Scientist: The target is a bacterial cytochrome c-552/4 domain-containing protein: MKRRFSPLVLLSTLALATGLIGQDFTYVGAAKCAICHKTEKQGQQYPIWQGTKHSQSFAALSSPQAAVVAKQANVQNPVESLDCLKCHAPLYEKAAELKAEGVTCEVCHGPGSEYKKLNIMKDKALSKQNGLIIYDSQDAIQKQCLTCHANAHGKSFDFAAALEKIKHNKPAE

The starting binder is a nanobody, numbered sequentially along its chain: DVQLQESGGGLVQAGGSLRLSCAASGSVSKFLYLGWWRQAPGKEREFVARILNGEYTYLADSVKGRFTISIDSAENTLALQMNRLKPEDTAVYYCFAAFISAYWGQGTQVTVSS

Co-folded model of the target and the binder:
Amino acid sequence: MKRRFSPLVLLSTLALATGLIGQDFTYVGAAKCAICHKTEKQGQQYPIWQGTKHSQSFAALSSPQAAVVAKQANVQNPVESLDCLKCHAPLYEKAAELKAEGVTCEVCHGPGSEYKKLNIMKDKALSKQNGLIIYDSQDAIQKQCLTCHANAHGKSFDFAAALEKIKHNKPAE
Amino acid sequence: DVQLQESGGGLVQAGGSLRLSCAASGSVSKFLYLGWWRQAPGKEREFVARILNGEYTYLADSVKGRFTISIDSAENTLALQMNRLKPEDTAVYYCFAAFISAYWGQGTQVTVSS
């Protein structure tokens, strides 16, 4: 009499559902941010980012200039080197398909799979609960910058000048 | 294993126009980053224009208002329309495409005579 073993198959499908508890946030790419962050009324955060070297940082690894730097650092293929990718394409490990965007919104603000949703995005506290990292002091911003810019390529880092080039504040409050 | 091939370069007088095309051995729409860079004699290769995700364009200040970058879906090519050309635009123009890996074309010469 094997009729009592058919209900155990339903318990196996229920066990697969428990694997979803504690879902991590995922990276969606800078293009998903542009939907709400591109117009002048919205503050043009995406176009401002497009004009920065951060949006070009992965492409820069393929330049002739990068070949000179790579030779000096004994790096054979910069676009595949973790030492280069950690700063030029920081999402290389967690979202390799996004490498070509370079240093994106989500590098600083965290993975946007949940906080990109309109009802979450409009609520600062809910956004933070859903993975958004918010920088509310220049010291906090500088700490983030220095994760890559401390002694990058032997160059000093002028935080005030750099911030002016990449700042993307909301329109006047 | 992706091959990029530029075409449409040549000699043109100042004020003239050229249209560059870049064909890929696969679909151009699969690349996250599609762009054009250029290298003048004795200078470093410099950024000209790009499209991210087939939609979001950005052009270097030196070419803004004169150049247009686009994807031609029917031809499966990346295009660069270059108008009001100046002698300073003389360079080898390179197609660049990136997703997981990055690829360069061999380049096409653009020469703008005064």

Where do they meet?

Colleague: On a mostly helical surface. The binder's CDR1 sits by target Gln56 and Glu101, CDR2 covers Ala31 and the helix around Trp49, and CDR3 reaches Phe58, Ala59 and the stretch around Glu97. Framework residues meet target Ser62, Pro64 and Gln65. Every structure, gain, loss and neutral effect here is a computational estimate, not a measurement.

Scientist: Does the binder mutation Asn53Gly do anything to binding?

Colleague: Yes, it is predicted to strengthen it, and is kept. In CDR2, Asn53 rests against target Ala31, whereas glycine makes no lasting contact. Binder Tyr33 gains packing against target Gln56, so removing the side chain may let the binder settle more closely.

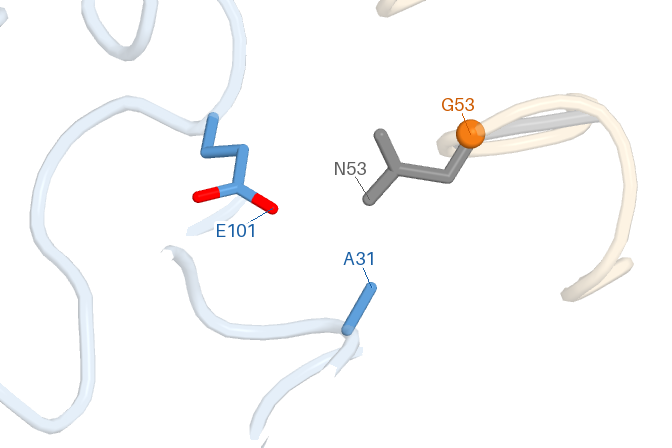
Asn53Gly near target Ala31 and Glu101, with the old residue gray, the new orange and the target blue. The close-ups each come from a single predicted structure, whose polar contacts are dashed; the text follows the consensus of the predictions, so the two can differ.

Scientist: Should Tyr56Arg, Tyr58Trp and Phe99Met together be considered a gain-of-binding candidate?

Colleague: No, predicted binding falls sharply, so they are dropped. The CDR2 tyrosines cover target Ala31, Ala34, Tyr46, Gln50 and Gly51, while CDR3's Phe99 touches Glu97. The candidate cannot be placed reliably, and no single mutation can be blamed.

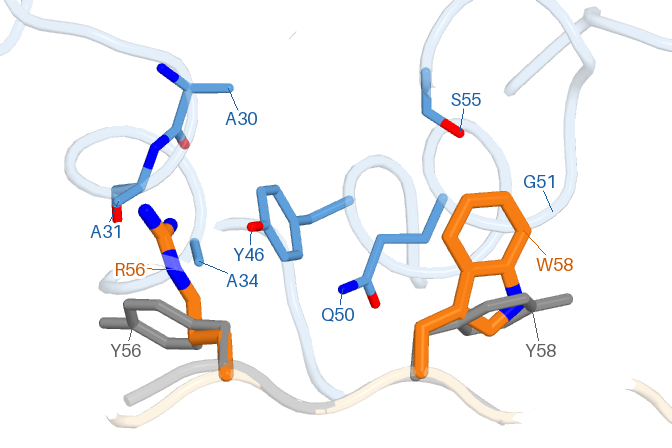
Tyr56Arg and Tyr58Trp overlaid on the earlier pose, near target Ala34, Tyr46 and Gln50.

Scientist: Does Leu52Phe reduce affinity for the target?

Colleague: No, it raises predicted affinity and is carried forward. This CDR2 leucine touches only target Trp49; phenylalanine also reaches Ser55 and Glu101, and binder Arg50 gains a hydrogen bond to target Gln56. The broad ring probably fills the space better.

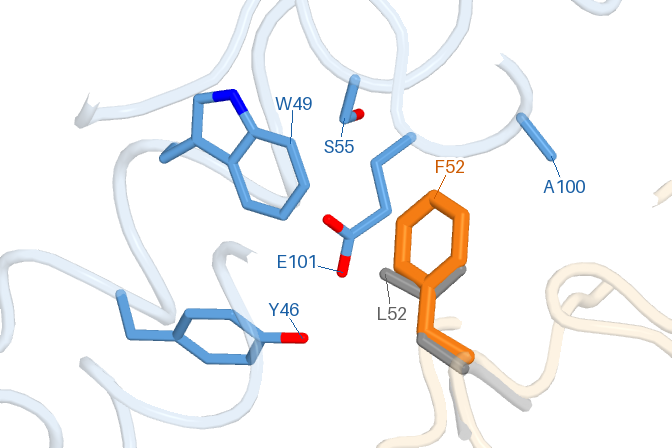
Leu52Phe beside target Trp49, Ser55 and Glu101.

Scientist: Does Tyr58Asn affect binding at all?

Colleague: Yes, it greatly weakens modelled binding, so tyrosine stays. Its ring lies against target Gln50 and Gly51, while asparagine yields no dependable pose. Glycine leaves the helix surface exposed, and a small polar side chain may cover it poorly.

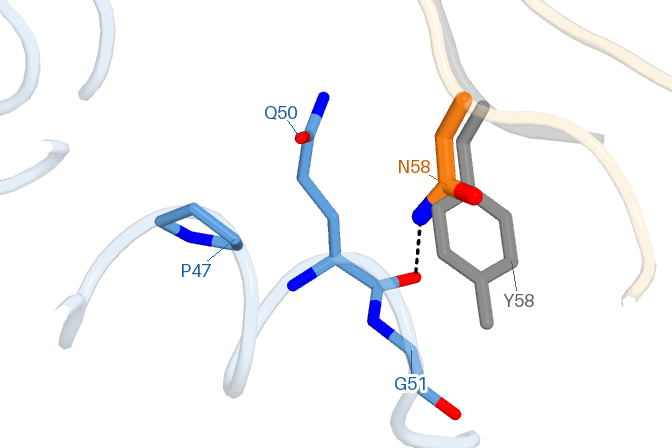
Tyr58Asn beside target Pro47, Gln50 and Gly51.

Scientist: Do Tyr33Asn, Phe52Val and Phe96Tyr add up to a gain?

Colleague: No, a large loss is predicted, and none is kept. CDR1's Tyr33 hydrogen-bonds to target Gln56 and, like CDR3's Phe96, touches Ala59. Shrinking it along with binder Phe52 plausibly removes important packing, but the new contacts are too uncertain to say.

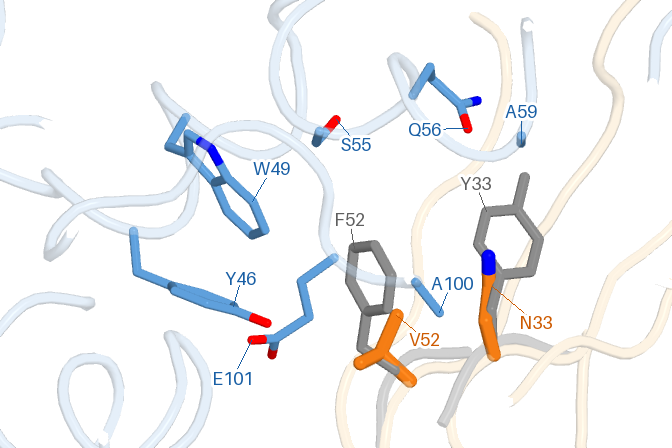
Phe52Val and Tyr33Asn overlaid on the earlier pose, near target Trp49, Gln56 and Ala59.

Scientist: Do Leu32Gln, Tyr56Phe and Ile100Thr together reduce affinity?

Colleague: Yes, computed affinity drops, and the candidate is set aside. CDR1's Leu32 lies against target Leu98, Ala100 and Glu101; glutamine adds a hydrogen bond to Glu101 but loses Leu98. The other two positions keep their partners. Lost hydrophobic contact could be responsible, though it isn't isolated.

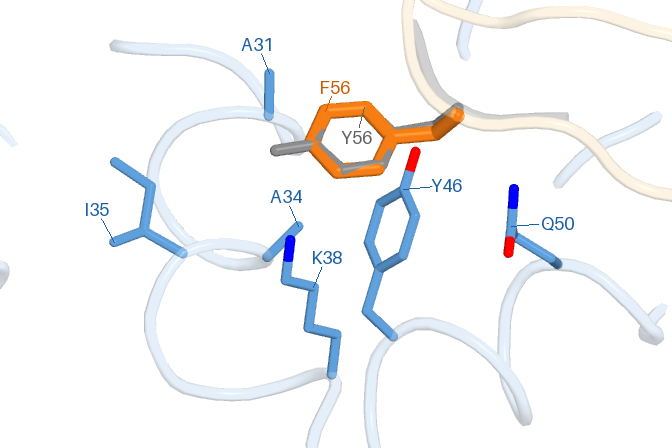
Tyr56Phe beside target Ala31, Ala34 and Tyr46.

Scientist: Does combining Leu32Phe, Phe52Leu and Ala102Phe change binding?

Colleague: Yes, it is expected to weaken it greatly, so all are discarded. The binder adopts another pose: positions 32 and 52 leave the patch around target Glu101, with Phe32 meeting Pro111 and Leu52 meeting Gly131 and Ile133. CDR3's position 102 grazes target Gln23 instead of Ser62. What drives the move is unclear.

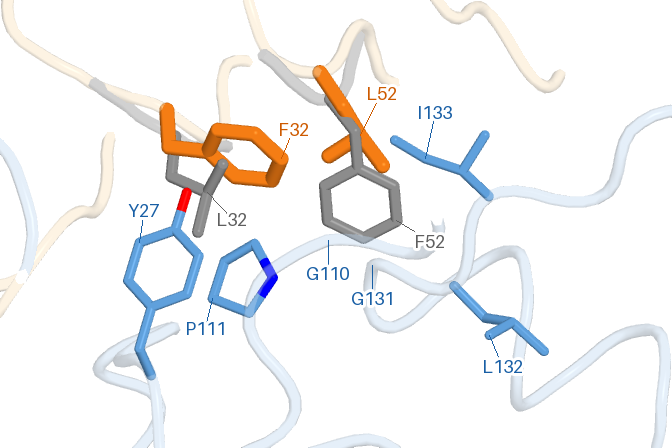
Leu32Phe and Phe52Leu near target Pro111, Gly131 and Ile133, with the old binder overlaid on the new pose.

Scientist: Is Ile100Thr alone a gain-of-binding mutation?

Colleague: Yes, the predicted gain is large, making this the best design so far. Both CDR3 residues touch target Ala96 and hydrogen-bond through their backbone to Lys99. Binder Trp104 adds a hydrogen bond to target Ser62. Smaller, polar threonine may suit these charged surroundings, though the contacts hardly explain so much improvement. The earlier combination's loss now points toward Leu32Gln, Tyr56Phe or both.

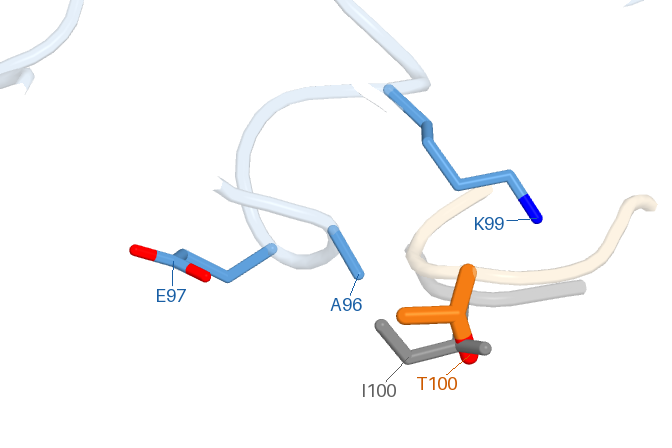
Ile100Thr beside target Ala96, Glu97 and Lys99.

Scientist: Does the reversal Phe52Leu lower affinity by itself?

Colleague: Yes, predicted affinity falls, so phenylalanine stays. Leucine retains target Trp49 but loses Ser55 and Glu101, and binder Arg50 loses its bond to target Gln56. That mirrors the forward mutation, supporting the value of the ring's reach.

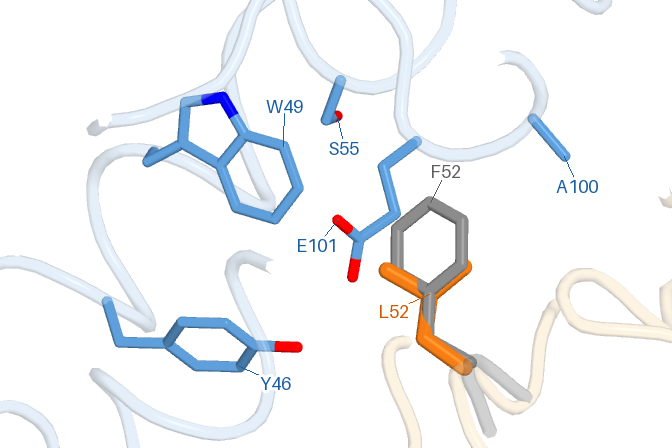
Phe52Leu beside target Trp49, Ser55 and Glu101.

Scientist: Does Phe99Arg do anything to binding?

Colleague: Not really; it is predicted to be neutral and isn't adopted. Arginine preserves the packing against target Glu97, hydrogen-bonds to its backbone and adds a backbone-to-backbone bond with target Ala100. Extra hydrogen bonds may merely repay the cost of displacing water.

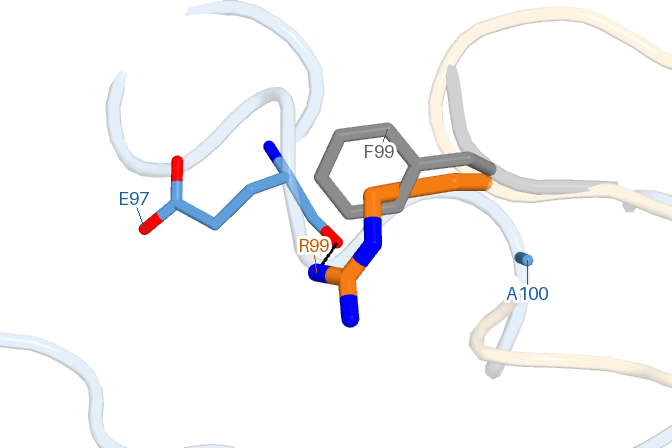
Phe99Arg beside target Glu97 and Ala100.

Scientist: Should Ala98Phe count as a gain?

Colleague: No, modelled binding drops steeply, and alanine remains. Its methyl group in CDR3 sits against target Phe58, while the candidate has no trustworthy placement. There is probably too little room for a ring.

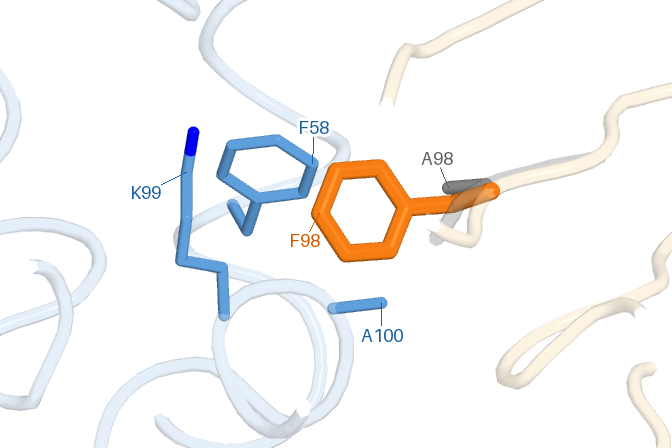
Ala98Phe overlaid on the earlier pose, near target Phe58, Lys99 and Ala100.

Scientist: Do Tyr58Trp, Phe96Ile and Phe99Arg together reduce affinity?

Colleague: No, they raise predicted affinity, and all are kept. Trp58 holds target Gln50 and Gly51 and extends to Pro47. Ile96 still touches target Ala59, and Arg99 retains Glu97 while adding the backbone bond to Ala100. Binder Glu44 and Arg50 lose hydrogen bonds to target Gln65 and Gln56, respectively. Tryptophan's wider face may help, but the credit belongs to the combination.

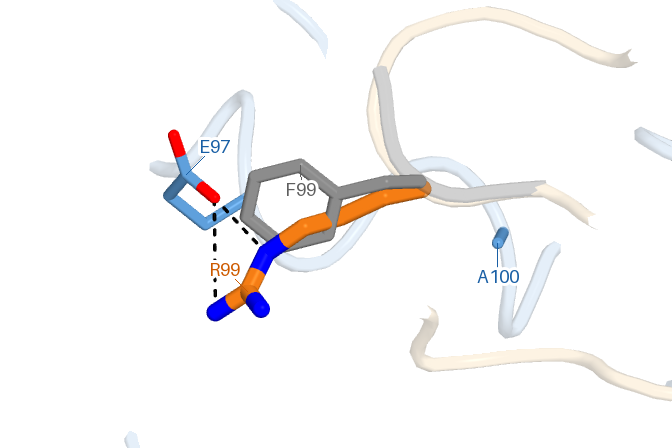
Phe99Arg in the combined candidate, beside target Glu97 and Ala100.

Scientist: Does Arg99Asp make any difference?

Colleague: Yes, it severely weakens computed binding, so arginine stays. Arginine lies against target Glu97, whereas aspartate leaves the pose unresolved. Since uncharged phenylalanine also serves here, repulsion from Glu97 or inadequate reach seems likelier than a need for positive charge.

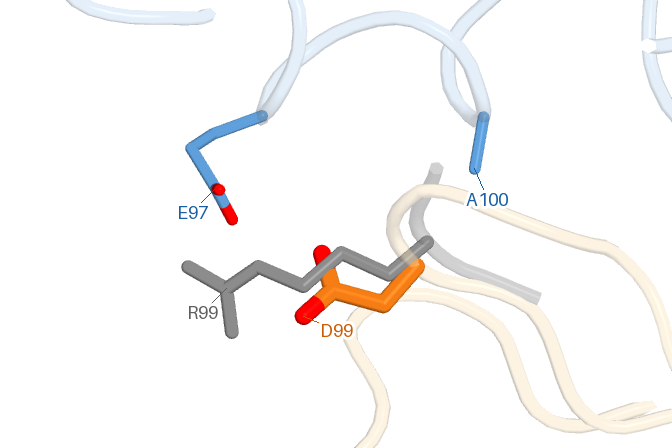
Arg99Asp overlaid on the earlier pose, near target Glu97 and Ala100.

Scientist: Is Tyr33Thr a gain-of-binding mutation?

Colleague: No, it brings a large predicted loss and is dropped. Tyr33 hydrogen-bonds to target Gln56 and presses against both Gln56 and Ala59. With threonine, no convincing arrangement emerges. It also has a hydroxyl, but probably lacks the length and surface to substitute.

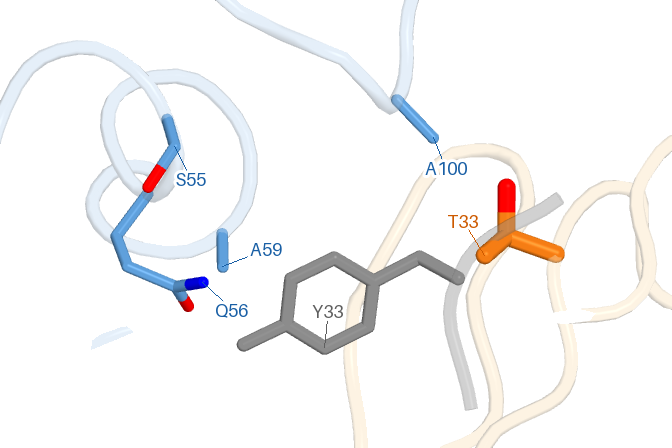
Tyr33Thr beside target Ser55, Gln56 and Ala59.

Scientist: Does Phe52Ile reduce affinity?

Colleague: Yes, expected affinity declines, and phenylalanine is retained. Isoleucine touches target Glu101 but loses Trp49 and Ser55, and binder Arg50 loses its bond to the backbone of target Gln50. As with leucine, hydrophobicity alone seems insufficient to span this patch.

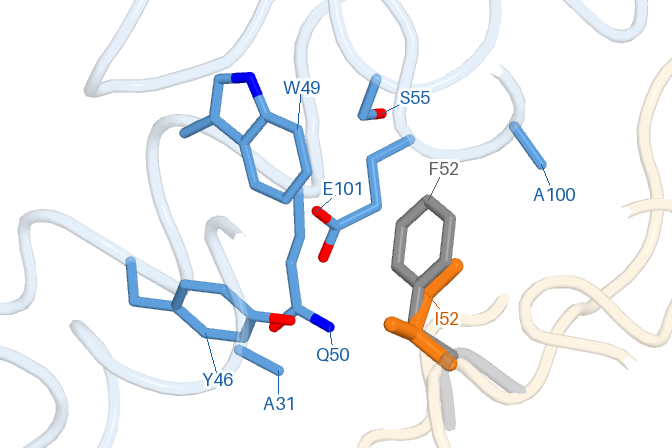
Phe52Ile beside target Trp49, Gln50, Ser55 and Glu101.

Scientist: Which design is best overall?

Colleague: The one carrying Leu52Phe, Asn53Gly, Tyr58Trp, Phe96Ile, Phe99Arg and Ile100Thr. It has a confidently modelled interface and is predicted to bind far better than the start: DVQLQESGGGLVQAGGSLRLSCAASGSVSKFLYLGWWRQAPGKEREFVARIFGGEYTWLADSVKGRFTISIDSAENTLALQMNRLKPEDTAVYYCIAARTSAYWGQGTQVTVSS

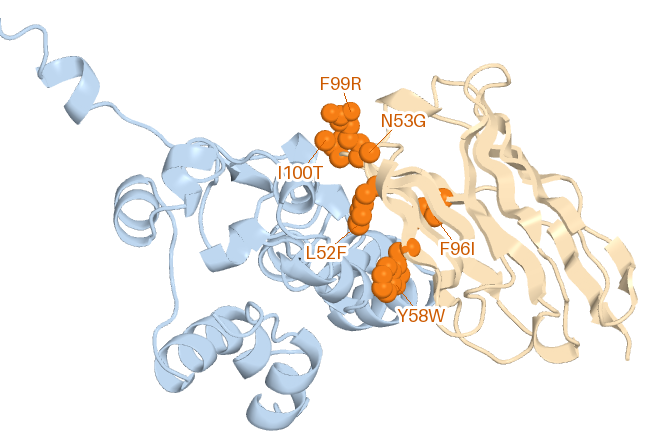
The final complex, with the target pale blue, the binder pale orange and mutated side chains as orange spheres.

Scientist: What does this target want from a binder?

Colleague: The predictions favor aromatic faces against its helices: binder Tyr33 at target Gln56 and Ala59, Phe52 across Trp49, Ser55 and Glu101, and a large ring at binder position 58 over Gln50 and Gly51. They favor small binder residues elsewhere: glycine at 53, alanine at 98 and threonine at 100. Binder Leu32 and Tyr56 seem worth retaining, though neither is changed alone, and position 99 accepts arginine or phenylalanine.

They argue against shrinking the rings at 33, 52 or 58, putting a bulky ring at 98, or placing aspartate at 99 beside target Glu97.